# Design review: an antibody Fv against ThiS

The target is the thiamine biosynthesis protein ThiS from Bacteroidota.

Target sequence: MEVLVNNKLYAVQQGITIAALLQFIQLSAQKGIAIAVNNQVVPKNNWDQQPLQHADSITIIRATQGG

Starting heavy chain (HC) and light chain (LC), each numbered sequentially: VH: QVQLQQSGPRLVRPSQTLSLTCAISGDSITSTKVQWSWIRQSPSRGLEWLGRTVYMGEWMNDYAVSVKSRITVNPDTSRNQFTLQLNSVTPEDTALYYCARLRVASYSDPNSFEYWGQGTLVTVSS VL: QSALTQPASVSGSPGQSITISCTGTSSDVGQWDYVSWYQQHPDKAPKVLLYEVSKRPSGVSSRFSGSKSGNTASLTISGLQAEDQADYHCSSRDIPLGLVFGGGTKLTVL

All structures and binding effects described here are predicted by computation, and none is measured in a laboratory.

## 1. HC Arg52→Tyr and LC Asp94→Pro

HC Arg52 lies against target Phe24 and hydrogen-bonds to its backbone, while LC Asp94 forms a salt bridge with target Lys8. Replacing both is predicted to diminish binding, so the starting design remains the current lead.

The variant cannot be placed reliably on the target. Tyrosine may miss the backbone bond, and proline cannot form the salt bridge, but either substitution could be responsible.

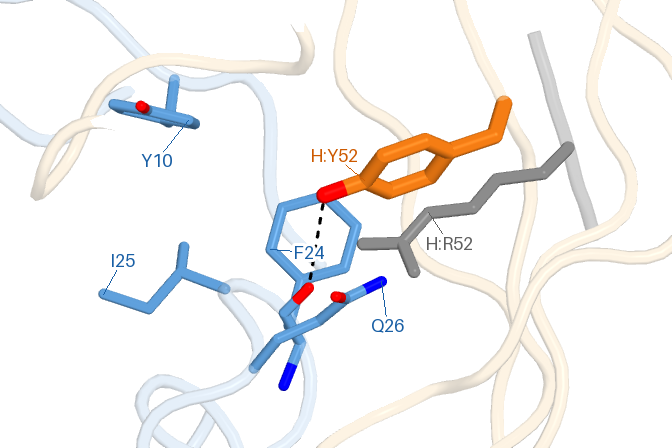
HC Arg52→Tyr, with the old side chain in gray, the new one in orange and target Tyr10, Phe24, Ile25 and Gln26 in blue. These views use one predicted model apiece and draw its polar contacts as dashes; the text counts only contacts that most of the models share.

## 2. HC Arg103→Ala and HC Ser106→Trp

In CDR-H3, HC Arg103 grazes target Gln26, and HC Ser106 brushes target Ser28 and Ala29. The pair is predicted to be tolerated, with no real change, and is not kept.

The new contacts are uncertain. Both original side chains probably contribute little, leaving little to lose.

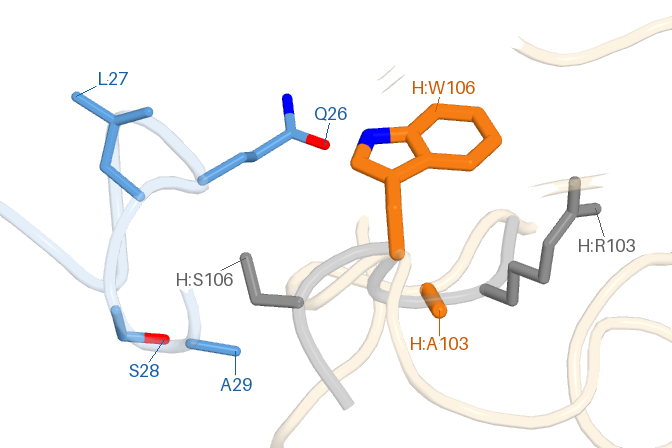
HC Arg103→Ala and HC Ser106→Trp beside target Gln26, Leu27, Ser28 and Ala29.

## 3. LC Ile95→Met

LC Ile95, in CDR-L3, rests against target Leu27. Methionine brings a predicted loss, and isoleucine stays.

No dependable binding geometry emerges. Since both residues are hydrophobic, shape may matter here, with branched isoleucine fitting better than the longer, more flexible methionine.

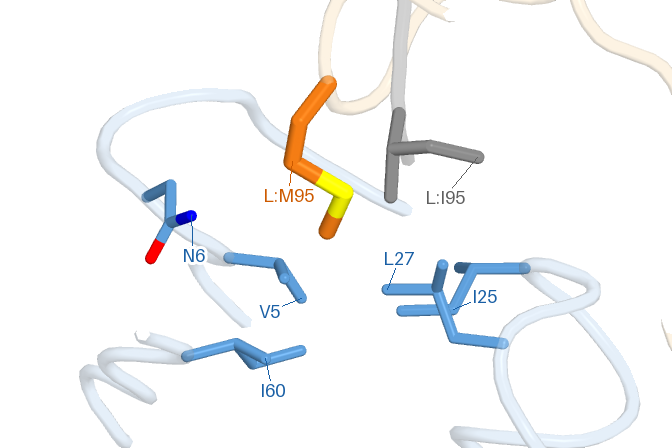
LC Ile95→Met among target Val5, Asn6, Ile25, Leu27 and Ile60.

## 4. HC Arg52→His and LC Asp33→Thr

HC Arg52 bonds to the backbone of target Phe24, and LC Asp33 pairs with target Arg62. Together the substitutions are predicted to be damaging, and neither is carried forward.

The variant's position is unresolved. Histidine lacks arginine's reach and threonine lacks aspartate's charge, so either could weaken a polar anchor.

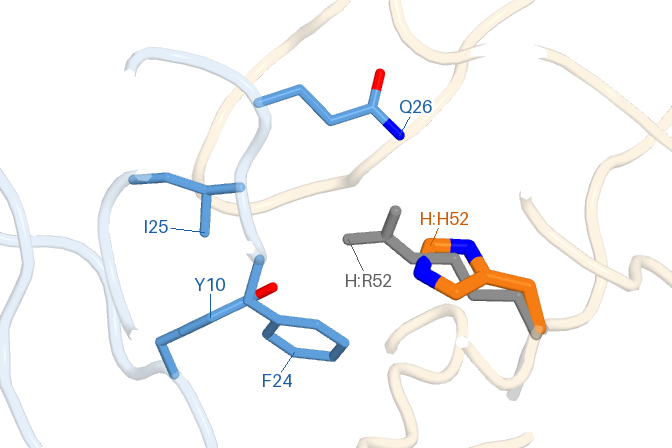
HC Arg52→His overlaid on the current lead's pose, near target Tyr10, Phe24, Ile25 and Gln26.

## 5. LC Pro96→Gln

LC Pro96, in CDR-L3, sits against target Val5, Lys8 and Tyr10, and its backbone hydrogen-bonds to that tyrosine. Glutamine gives a large predicted gain, and this variant becomes the current lead.

LC Gln96 bonds to the backbone of target Asn6 and, through its own backbone, to target Lys8. LC Ile95 now contacts target Asn6 and takes over the backbone bond to Tyr10, while HC Asp62 gains a salt bridge with target Lys8. In exchange, HC Asp62 leaves target Phe24, and LC Tyr34 loses its hold on target Leu27 and the Gln26 backbone. Unlike proline, glutamine can donate hydrogen bonds from both backbone and side chain, which probably suits the exposed polar groups of this target loop and strand.

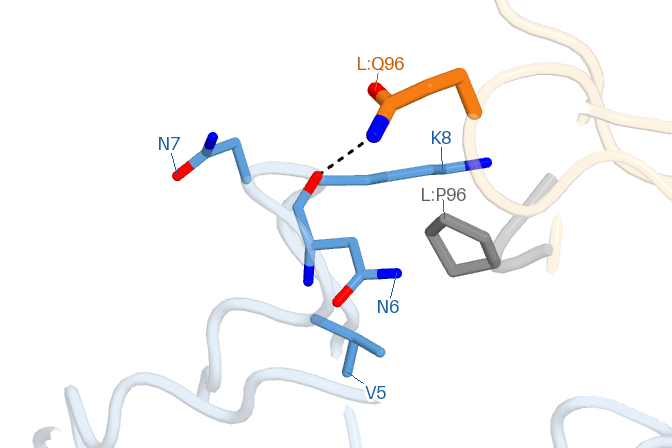
LC Pro96→Gln near target Val5, Asn6, Asn7 and Lys8, with the earlier binder overlaid on the new pose.

## 6. HC Gln35→Leu

HC Gln35, in CDR-H1, makes only marginal contact with target Gln26. Leucine is predicted to diminish binding sharply, so glutamine is retained.

There is no trustworthy model of this complex, and so light a contact does not explain the size of the effect. The glutamine amide may support a polar pocket for target Gln26 or help organize the antibody's own loops.

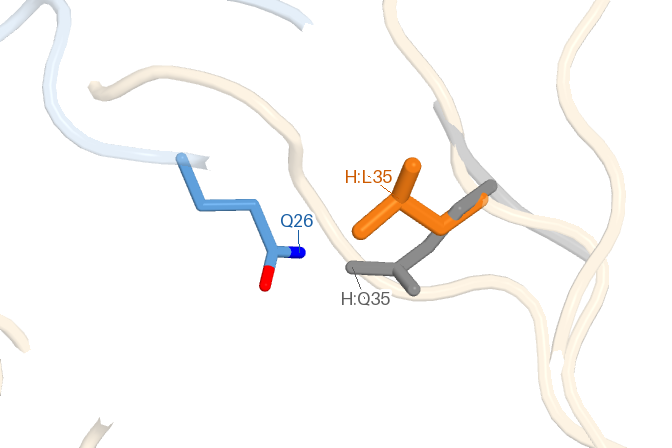
HC Gln35→Leu overlaid on the current lead's pose, beside target Gln26.

## 7. HC Val104→Leu and LC Arg93→Lys

In the current lead, HC Val104 of CDR-H3 touches target Gln23, and LC Arg93 of CDR-L3 lies against target Gln26. The combination is predicted to boost binding, and both substitutions join the current lead.

HC Leu104 reaches target Phe24 and Gln26 as well as Gln23. LC Lys93 bonds to the backbone of target Ile25 and contacts Leu27, and HC Arg52 gains a hydrogen bond to target Gln26. A larger hydrophobic residue and a slimmer basic one may fit better around the end of the target helix, though neither can be credited alone.

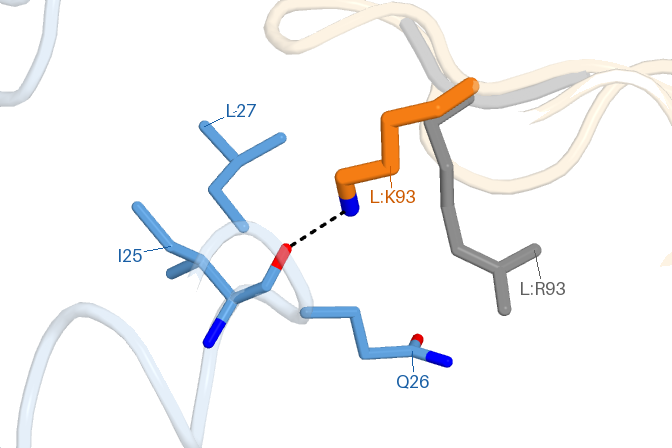
LC Arg93→Lys beside target Ile25, Gln26 and Leu27.

## 8. LC Asp33→Ser

LC Asp33, in CDR-L1, forms a salt bridge with target Arg62 and bonds through its backbone to target Gln30. The result with serine is a large predicted loss, and the substitution is dropped.

The variant has no well-defined placement. Serine could in principle keep the backbone bond, so the missing negative charge is the likelier cause.

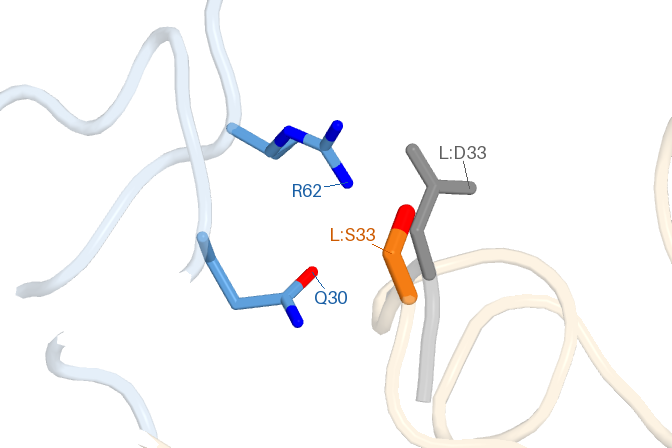
LC Asp33→Ser overlaid on the current lead's pose, with target Gln30 and Arg62.

## 9. HC Met60→Phe

HC Met60, in CDR-H2, nestles among target Val12, Gln13, Ile16 and Phe24. Phenylalanine is predicted to be severely damaging, and methionine stays.

The ring's contacts cannot be assigned with confidence. A flexible methionine can plausibly follow the contours of this largely hydrophobic patch, where a broad, rigid ring would be crowded.

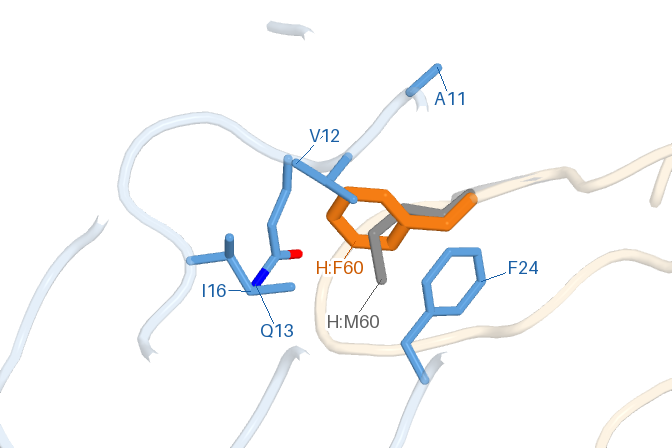
HC Met60→Phe overlaid on the current lead's pose, among target Ala11, Val12, Gln13, Ile16 and Phe24.

## 10. LC Tyr34→Phe and LC Ile95→Arg

LC Tyr34 lies against target Gln26 and hydrogen-bonds to it. LC Ile95 contacts target Asn6 and Leu27, with a backbone bond to target Tyr10. Changing both produces a large predicted loss, leaving the current lead as it is.

The binding mode is uncertain. Phenylalanine removes a hydrogen-bonding hydroxyl, and arginine brings a long, charged side chain toward a leucine. Either or both could account for the result.

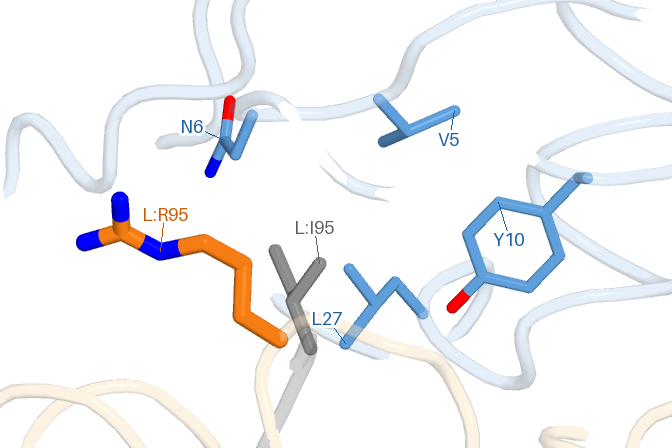
LC Ile95→Arg overlaid on the current lead's pose, near target Val5, Asn6, Tyr10 and Leu27.

## 11. LC Asp33→Tyr

This trial puts an aromatic ring in place of LC Asp33, the partner of target Arg62 and Gln30. Predicted binding falls steeply, and aspartate is kept.

No reliable complex is obtained. Small serine and bulky tyrosine fare similarly, which points to the loss of charge more than to size.

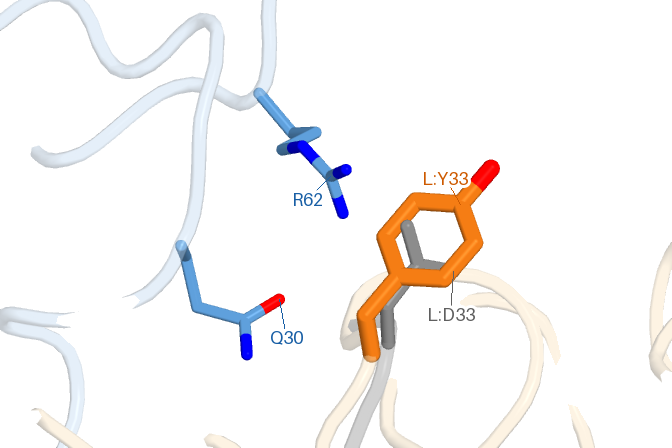
LC Asp33→Tyr overlaid on the current lead's pose, with target Gln30 and Arg62.

## 12. HC Ala105→Gln

HC Ala105, in CDR-H3, has no consistent contact with the target. Glutamine is predicted to be tolerated but offers no advantage, so it is not adopted.

The longer side chain only skims target Gln23 and probably remains mostly in solvent.

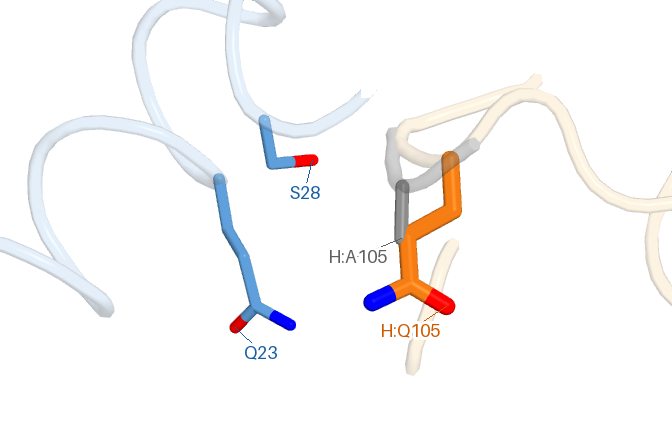
HC Ala105→Gln near target Gln23 and Ser28.

## 13. LC Trp32→Ile

LC Trp32, in CDR-L1, spreads across target Leu27, Gln30 and Arg62. Isoleucine is predicted to diminish binding greatly and is set aside.

LC Ile32 contacts target Leu4 instead. LC Asp33 loses its salt bridge with target Arg62, and LC Lys93 parts from target Ile25 and Leu27. These changes suggest that the broad indole ring helps hold the light chain in position, and that the interface shifts without it.

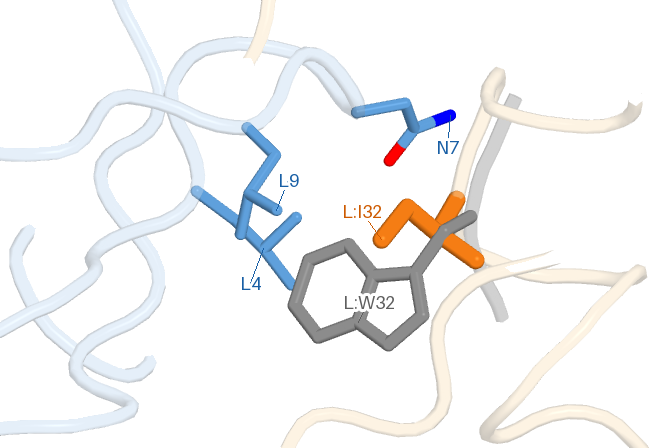
LC Trp32→Ile near target Leu4, Asn7 and Leu9, with the earlier binder overlaid on the new pose.

## 14. HC Arg103→Asp

In the current lead, HC Arg103 hydrogen-bonds through its backbone to target Gln26. Reversing its charge leaves predicted binding about the same, and arginine stays.

HC Asp103 makes only faint contact with target Gln26, while LC Asp33 gains a hydrogen bond to target Gln30. Together with the alanine in trial 2, this suggests that side-chain charge matters little here.

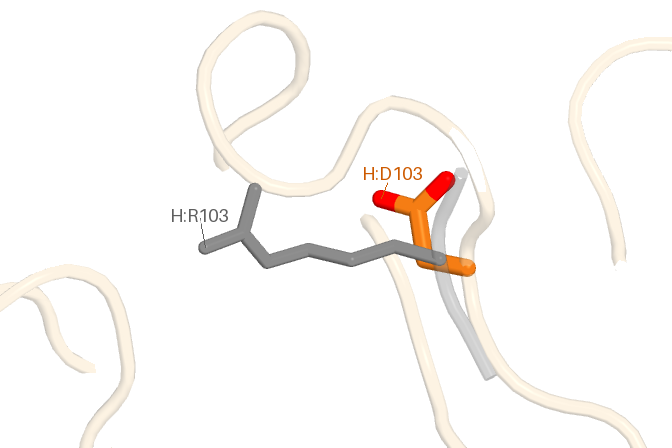
HC Arg103→Asp, with no target residue close enough to be drawn.

## 15. LC Glu52→Asp

LC Glu52, in CDR-L2, just reaches target Ala29. The predicted effect of aspartate is neutral, and the current lead is unchanged.

The shorter acid has no lasting target contact, so the original touch is probably dispensable.

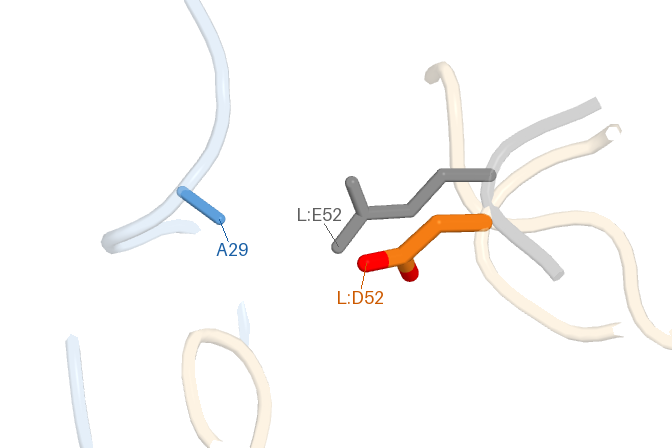
LC Glu52→Asp near target Ala29.

## 16. LC Lys93→Leu

LC Lys93 bonds to the backbone of target Ile25 and rests against target Leu27. Leucine is predicted to be advantageous and enters the current lead.

LC Leu93 gives up those contacts and settles against target Gln26. HC Arg52 trades its hydrogen bond to that glutamine for packing, HC Arg103 loses its backbone bond to it, and LC Ile95 leaves target Asn6. The contacts alone do not explain the predicted gain. One possibility is that leucine avoids the cost of burying a positive charge.

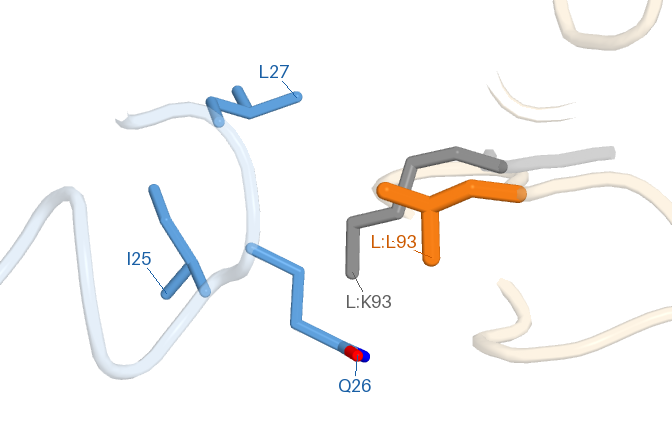
LC Lys93→Leu beside target Ile25, Gln26 and Leu27.

## The best design and what the predictions favor

The trial 16 variant ranks best overall, with a confidently modelled interface and a large predicted gain over the start. It carries HC Val104→Leu, LC Arg93→Leu (by way of lysine) and LC Pro96→Gln.

Final sequences: VH: QVQLQQSGPRLVRPSQTLSLTCAISGDSITSTKVQWSWIRQSPSRGLEWLGRTVYMGEWMNDYAVSVKSRITVNPDTSRNQFTLQLNSVTPEDTALYYCARLRLASYSDPNSFEYWGQGTLVTVSS VL: QSALTQPASVSGSPGQSITISCTGTSSDVGQWDYVSWYQQHPDKAPKVLLYEVSKRPSGVSSRFSGSKSGNTASLTISGLQAEDQADYHCSSLDIQLGLVFGGGTKLTVL

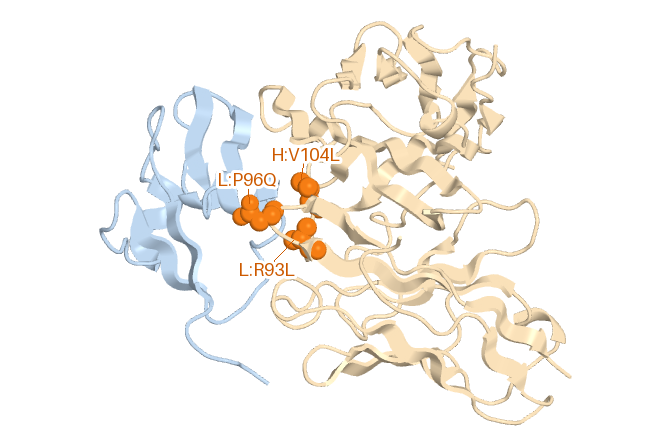
The final complex, with the target in pale blue, the binder in pale orange and side chains that differ from the start as orange spheres.

At target Asn6, Lys8 and Tyr10, the predictions favor polar partners: glutamine over proline at LC 96, accompanied by the backbone of LC Ile95 and the charge of HC Asp62. At target Arg62, they favor a broad aromatic at LC 32 beside an acid at LC 33.

Around target Gln26, they favor polar HC Gln35 and uncharged LC Leu93. HC Leu104, HC Arg52 and LC Tyr34 also line this site, though each is tested only in paired substitutions. The hydrophobic patch at target Val12, Ile16 and Phe24 suits the flexible methionine at HC 60.

The predictions argue against neutralizing LC Asp33, shrinking LC Trp32, making HC Gln35 hydrophobic, placing a rigid ring at HC 60 or lengthening LC Ile95. HC 103, HC 105, HC 106 and LC 52 accept the substitutions tried, with no predicted gain.